# Designing a nanobody against an archaeal response regulatory domain

The target was a response regulatory domain-containing protein from Archaea.

Target sequence: MAKHHLSYVKMQPNNKKEHINVLFVDDDIDFLKSAKQCLKLHGDYDIESAFSVDEALEKMKKKETDVIVCDIEMPMKNGFEFLKSLRENKNNIPFIVFTVTEDKQKALRAFTLGANGFVGKAGDPETVFATLQRCIDKSVNSIEEYNHNNR

Starting nanobody, numbered sequentially along the chain: EVQLQASGGGFVQPGGSLRLSCAASGYTLSNYNVGWFRQAPGKEREFVSAIPSWSPSYTYYADSVKGRFTISRDNSKNTVYLQMNSLRAEDTATYYCAPILHGSLDNLAERVKYWGQGTQVTVSS

Folding the sequences together gives this model.
Amino acid sequence: MAKHHLSYVKMQPNNKKEHINVLFVDDDIDFLKSAKQCLKLHGDYDIESAFSVDEALEKMKKKETDVIVCDIEMPMKNGFEFLKSLRENKNNIPFIVFTVTEDKQKALRAFTLGANGFVGKAGDPETVFATLQRCIDKSVNSIEEYNHNNR
Amino acid sequence: EVQLQASGGGFVQPGGSLRLSCAASGYTLSNYNVGWFRQAPGKEREFVSAIPSWSPSYTYYADSVKGRFTISRDNSKNTVYLQMNSLRAEDTATYYCAPILHGSLDNLAERVKYWGQGTQVTVSS
């Protein structure tokens, strides 16, 4: 009986991962609490939080993470340094920068370092988190699609 | 396999214009960061331009083409374009488009598995 490799045949284009494990990294605890609540209203997400890059790395060892949503400006190691280290170690986990200001230079730097998305925190919360949801879903789905077709 | 196909090349005089197209079959290009690259005979493949999946406003250009080339995306046609204006002889090359999935722009050639045939642009009087 030939197995055509395909516990994931249903993961062809237009398939979506329905339960996404998000790691939300930000040094602002009150913001993290609010952001988790808002994001849960926009989709079926399992959300872990981390205050720092070091805590994020520890949580990634203990639980599967499908996408990282990370602030740039954090003490000790900033989000760009986190992203750069992940990519230097060939870790291709979807990484979305979520930051106070949509600065074009920061967005270009995030992109050149290998980010999968860049979302500003400022503005109407409904719009911000709908944009974040879309970025999460797109980045997870495109990686799943690529991995399926290149196995 | 993700297969992006470049088209629209041709022969043009210096100062002329061409528009290249990058299309994919079986994939939604709006989910991918897309880059244009070129290779002239005897030279290494070099980065030309890129457009992130999230914003048409955050486009990248190599210094050699900035101000003359414009990358854009039309999601309704599932196509990425490279509008090339004010063409010069040194723009003569085979042009390729490819997905940018991860890694820095410095290492893109190592991470692209499928370059495709490319499309020839020849700028000559």
């Amino acid at each position: 009986m030939a197995k055509h490799h395909l516990s994931y045949v249903k993961m062809q284009p237009n398939n979506k991962k329905e339960h996404i494990n998000v790691l939300f990294v930000d040094d602002d605890i009150d913001f993290l609490k609010s952001a988790k609540q808002c994001l849960k209203l926009h989709g079926d997400y399992d959300i872990e939080s981390a205050f720092s890059v070091d805590e994020a790395l520890e949580k990634m060892k203990k639980k599967e993470t499908d996408v990282i949503v990370c602030d740039i400006e954090m003490p000790m190691k900033n989000g760009f340094e986190f992203l750069k280290s992940l990519r230097e170690n060939k870790n291709n986990i979807p990484f979305i920068v979520f930051t106070v200001t949509e600065d074009k230079q920061k967005a270009l730097r995030a992109f050149t370092l290998g980010a999968n998305g860049f979302v500003g925190k400022a503005g109407d919360p409904e719009t911000v988190f709908a944009t974040l949801q879309r970025c999460i879903d797109k980045s997870v789905n495109s990686i799943e699609e690529y991995n399926h077709n290149n196995r | 396999e993700v297969q992006l196909q470049a088209s629209g090349g041709g022969f043009v005089q210096p100062g002329g214009s061409l528009r290249l197209s990058c299309a994919a079959s079986g994939y939604t290009l709006s989910n991918y960061n897309v880059g244009w690259f070129r290779q002239a005979p005897g030279k290494e493949r070099e980065f030309v331009s890129a457009i992130p999946s999230w914003s048409p406003s955050y486009t990248y250009y190599a210094d050699s083409v900035k101000g003359r080339f414009t990358i854009s995306r039309d999601n309704s046609k599932n196509t990425v374009y490279l509008q090339m204006n004010s063409l010069r002889a040194e723009d003569t090359a085979t042009y390729y488009c490819a997905p940018i999935l991860h890694g820095s722009l410095d290492n893109l050639a190592e991470r692209v598995k499928y370059w495709g045939q490319g499309t020839q642009v020849t700028v000559s009087s």

All structures and mutation effects here came from computation, and none was measured in an experiment.

Step 1. Summary for P52→S + S57→D: a neutral change in predicted binding, so the starting design remained the parent sequence. In the binder's CDR2, serine 52 rested against target F111 as proline had, suggesting that either small residue could fit there. Binder position 57 went from grazing target K104 to having no stable contact.

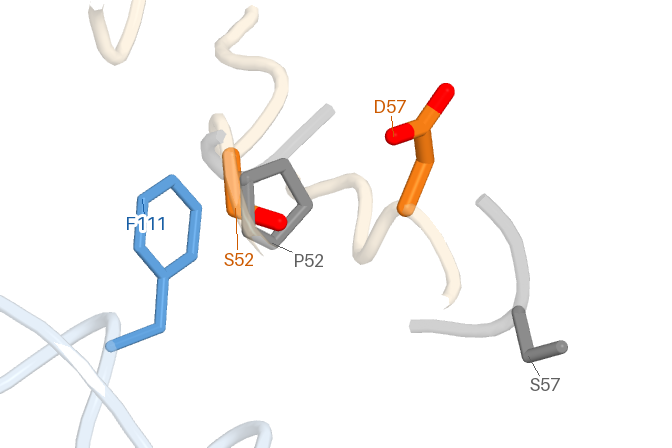
P52→S + S57→D near target F111, with old side chains in gray, new ones in orange and target residues in blue. Throughout, dashed lines are the polar contacts of just the one model drawn; the description keeps to bonds found in a majority of the models.

Step 2. The thing to know about S57→M is that it left the predicted interaction about where it was, and it was not kept. Serine had only brushed target K104, and the longer, hydrophobic methionine found no lasting partner. Like aspartate before it, this side chain seemed to have little to do at the interface.

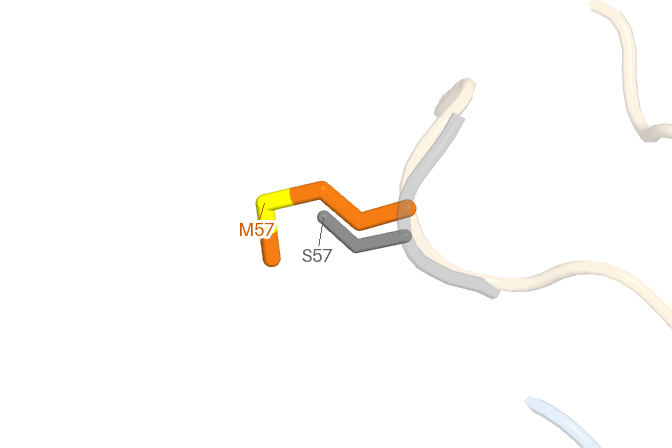
S57→M, with no target residue near enough to be drawn.

Step 3. Against the target, the S104→G variant was predicted to perform better than the parent sequence, and it became the new parent. This CDR3 serine had lightly touched target T112 and L113, and glycine was similarly peripheral, also skimming target G114. Elsewhere, binder W54 gained packing against target A107. Glycine has no side chain and allows unusual backbone angles, which may have helped the loop settle against the surface.

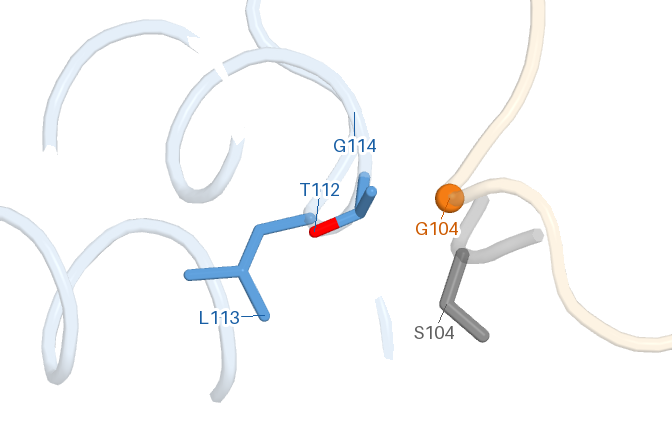
S104→G beside target T112, L113 and G114.

Step 4. The outcome of Y32→W + L105→F was no real change in predicted binding, and the parent stood. In CDR1, tryptophan preserved the tyrosine's packing against target S142 and its hydrogen bond to E145, while also reaching target Y146. In CDR3, phenylalanine lay against target F111 and T112 as leucine had, with the same backbone hydrogen bond to T112. The larger side chains apparently did much the same jobs.

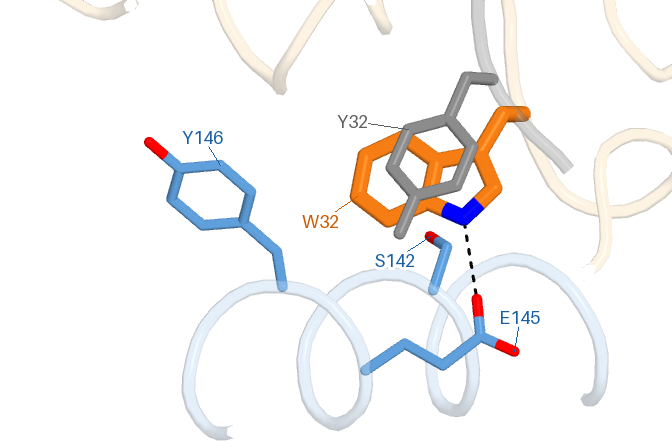
Y32→W with target S142, E145 and Y146.

Step 5. In short, P52→Y + K113→V was a large predicted setback and was discarded. Binder P52 had sat against target F111, while binder K113 had only skirted target Y146 and N150. The variant could not be placed reliably on the target, so its contacts were unknown. Since serine had been tolerated at 52, crowding by tyrosine was plausible, but the two mutations were not separated.

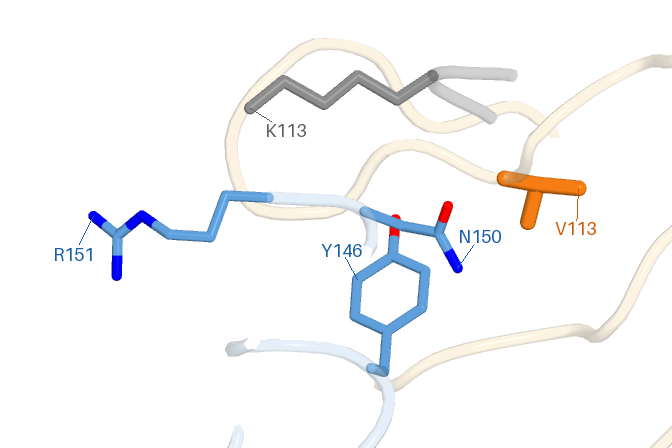
K113→V, overlaid on the parent's pose, near target Y146, N150 and R151.

Step 6. The main point about A50→W + R111→V is that it sharply weakened the predicted interaction, leaving no trustworthy model of the complex. In the parent, which was retained, binder A50 nestled against target F111 and binder R111 had no regular target contact. Tryptophan may have been too big for a space occupied by a methyl group, although an effect of the valine could not be excluded.

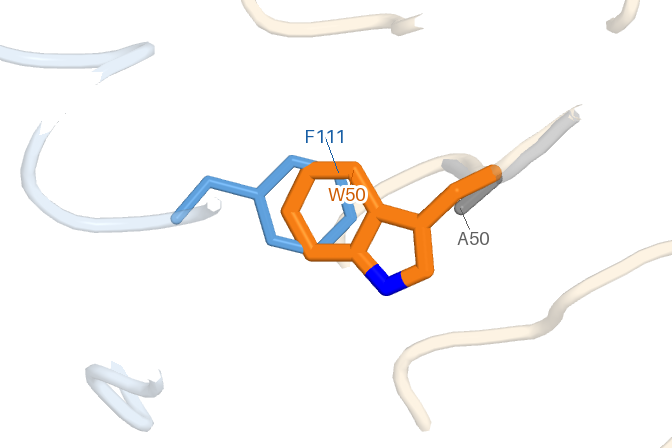
A50→W, overlaid on the parent's pose, beside target F111.

Step 7. The G104→N variant performed worse than the parent sequence in the predictions, so glycine stayed. Where glycine had skimmed target T112, L113 and G114, asparagine brushed only T112. New contacts elsewhere, including a backbone hydrogen bond between binder G103 and target G114, did not make up the difference. With glycine ahead of both serine and asparagine, this spot seemed to prefer a flexible residue without a side chain.

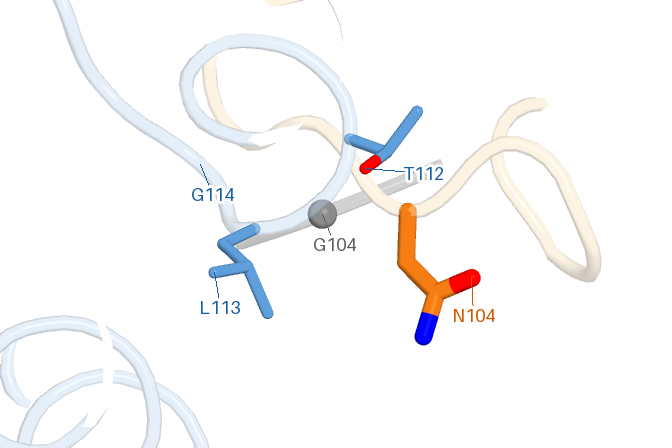
G104→N next to target T112, L113 and G114.

Step 8. The outcome of H102→K + L105→K was a large loss of predicted binding, and neither mutation was kept. Binder H102 had hydrogen-bonded to target N92 and packed against both it and target Y146, while binder L105 had covered target F111 and T112. No dependable binding arrangement emerged for the variant. Putting a charge against a phenylalanine surface in place of leucine may have been costly, but either lysine could have contributed.

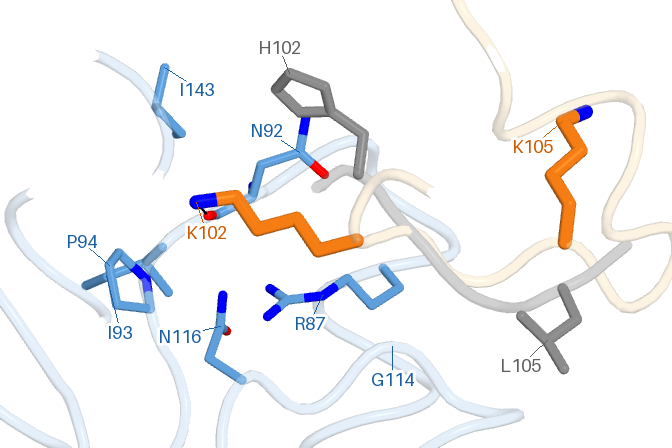
H102→K + L105→K among target residues including R87, N92, G114 and N116.

Step 9. Summary for S53→R + L101→G + H102→Q: a major predicted setback, so the parent was unchanged. Binder S53 had grazed target N116 and K138, binder L101 had leaned on target I143 and Y146, and binder H102 had engaged target N92 and Y146. The variant gave no convincing complex to inspect. Lost leucine packing and a bulky positive charge near a target lysine were both possible causes.

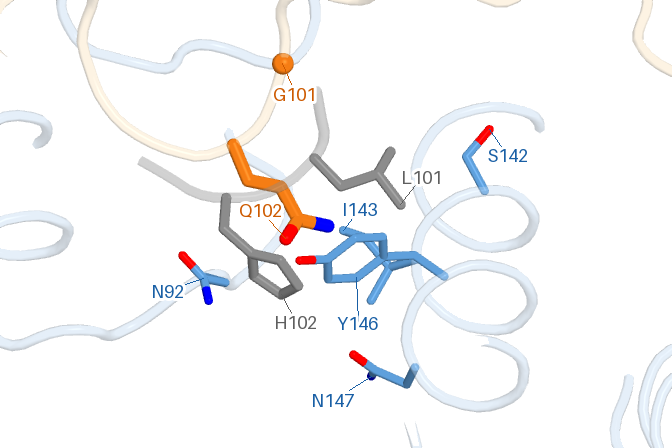
H102→Q + L101→G with target N92, S142, I143, Y146 and N147.

Step 10. What mattered about N31→Y + H102→L + G103→L was that it greatly weakened the modelled interaction, and it was dropped. Binder N31 had packed against target K138, binder H102 had hydrogen-bonded to target N92, and binder G103 had lain lightly near target R87, N92, L113 and G114. The variant's position on the target was uncertain. Bulkier or greasier side chains may have suited these largely polar surroundings poorly, but no single mutation could be blamed.

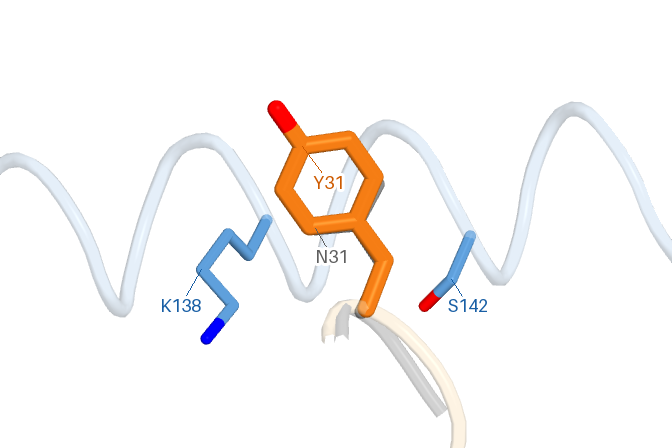
N31→Y, overlaid on the parent's pose, near target K138 and S142.

Step 11. Against the target, the P56→D + D106→E variant was computed to perform better than the parent sequence, and both mutations were carried forward. Neither binder position made a persistent target contact before or after, so the contacts did not explain the gain.

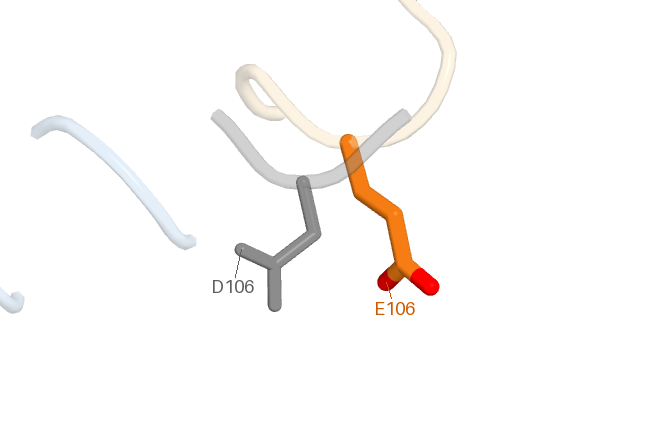
D106→E, with no target residue close enough to appear.

Step 12. The result of Y58→R was a steep loss of predicted binding, so tyrosine was retained. Its ring had rested on K104 and A107 in a target helix, whereas the arginine variant had no reliable placement. An aromatic ring can pack against both alanine and the hydrocarbon stem of lysine. Arginine probably matched that surface less well and brought a like charge close to the lysine.

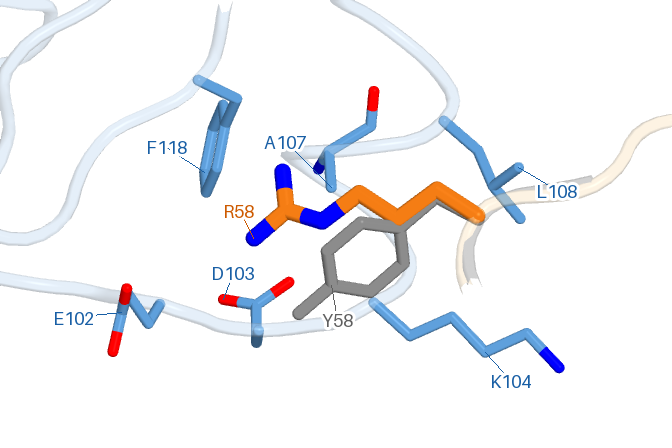
Y58→R, overlaid on the parent's pose, with target residues including E102, K104, A107 and L108.

Step 13. In brief, I100→L was a neutral change in the predictions and was not adopted. Although this position lay in CDR3, neither isoleucine nor leucine held a consistent contact with the target. Exchanging hydrophobic side chains of equal size presumably changed little that the target could sense.

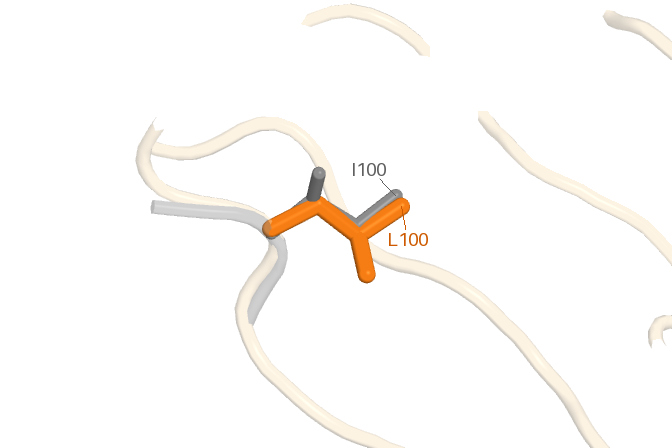
I100→L, with no target residue within drawing range.

Step 14. The thing to know about H102→Q is that it left the predicted interaction essentially alone, so histidine stayed. In this parent, histidine simply packed against target N92, and glutamine, another polar residue of similar reach, did the same. This suggested that glutamine by itself had not caused the loss in step 9.

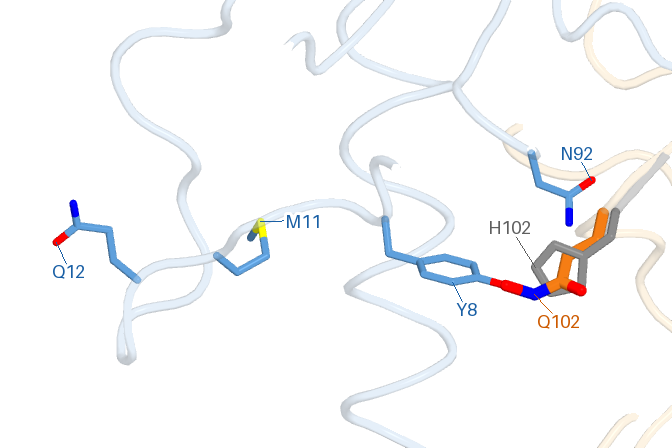
H102→Q with target Y8, M11, Q12 and N92.

Step 15. Against the target, the W54→H variant was predicted to fare worse than the parent sequence and was set aside. Tryptophan had spread across target A107, F111, N116, G117 and F118. Histidine packed against target G117 and C135 and hydrogen-bonded to the F118 backbone, but the nanobody shifted, and binder P52 and Y60 lost their packing with target F111 and T112, respectively. The broad tryptophan ring likely seated CDR2 in a way that new hydrogen bonds could not replace.

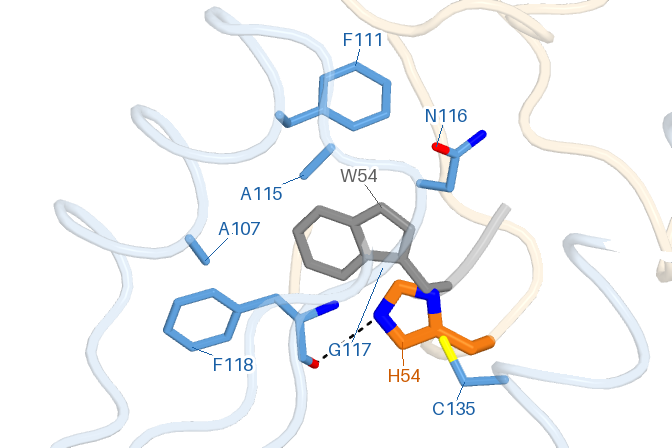
W54→H among target residues including F111, N116, G117, F118 and C135.

Step 16. The outcome of L108→A + A109→V + R111→Y was a gain in predicted binding, making this variant the parent. None of the original CDR3 residues had held a steady target contact, and positions 108 and 109 still did not. Binder Y111 now lightly touched target R87, K90 and N92, while binder L101 picked up packing against target I143. The loop may have sat more favorably, though the credit could not be divided among the mutations.

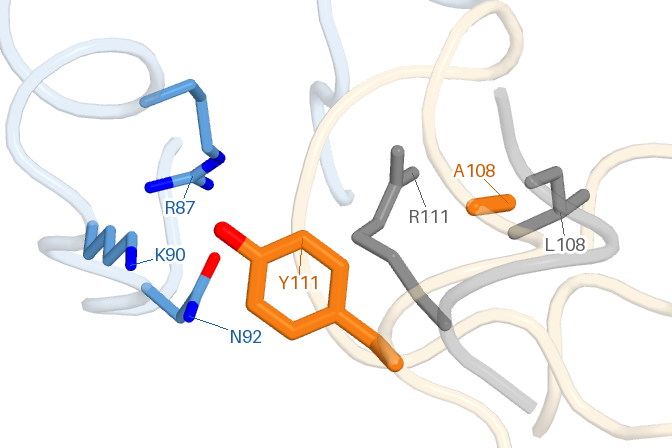
R111→Y + L108→A near target R87, K90 and N92.

Step 17. Summary for L101→G: a predicted setback, so leucine remained. Its side chain had packed against I143 and Y146 on a target helix, which glycine could hardly reach. The backbone hydrogen bond from binder G103 to target N92 also disappeared. Unlike binder position 104, this one appeared to need hydrophobic bulk, which might account for part of the larger loss in step 9.

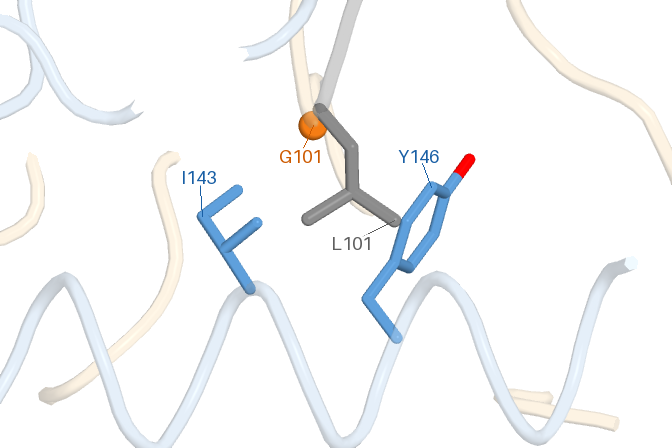
L101→G beside target I143 and Y146.

Step 18. The key point about A50→Y + W54→D + G104→S is that it weakened the predicted interaction and was not kept. Binder Y50 still met target F111, and binder S104 packed against target L113. Aspartate 54, however, only skimmed target F111, G117 and F118, where tryptophan had packed, and binder N33 and Y60 lost their packing with F111. Steps 3 and 15 made the mutations at 104 and 54 reasonable suspects, without clearing the tyrosine.

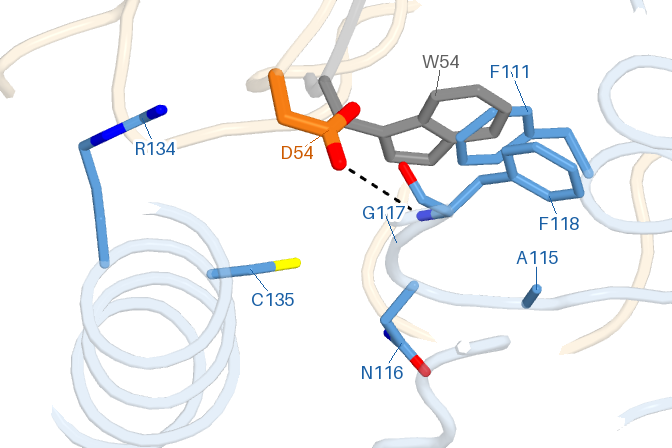
W54→D with target residues including F111, G117, F118, R134 and C135.

The best design overall came from step 16 and carried P56→D + S104→G + D106→E + L108→A + A109→V + R111→Y. Its predicted binding was far better than that of the starting nanobody, and its interface was modelled with confidence.

Final sequence: EVQLQASGGGFVQPGGSLRLSCAASGYTLSNYNVGWFRQAPGKEREFVSAIPSWSDSYTYYADSVKGRFTISRDNSKNTVYLQMNSLRAEDTATYYCAPILHGGLENAVEYVKYWGQGTQVTVSS

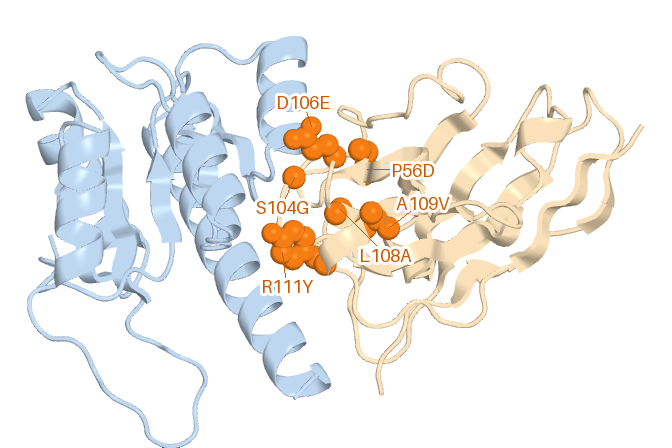
The whole final complex, with the target in pale blue, the binder in pale orange and side chains that differ from the start as orange spheres.

The predictions favored a binder that surrounded target F111, here with binder N33, A50, P52, W54, Y60 and L105. Within that group, they pointed to a broad aromatic ring at 54, a hydrophobic leucine or phenylalanine at 105 and, more tentatively, small residues at 50 and 52. Next to it, they favored tyrosine at binder position 58, against target K104 and A107.

Along the target helix bearing I143 and Y146, the preferred designs supplied hydrophobic bulk at binder position 101, plus an aromatic hydrogen-bond donor at 32 for target E145. Histidine or glutamine at binder position 102 suited target N92, and glycine did best of the residues tried at 104. All the retained mutations lay at the rim of the interface or outside it.

The predictions argued most directly against shrinking binder W54, putting arginine at 58, stripping the side chain from 101 or adding one at 104. Bulk at binder positions 50, 52 and 103 and lysines at 102 and 105 also looked worth avoiding, although these were seen only in combination with other mutations.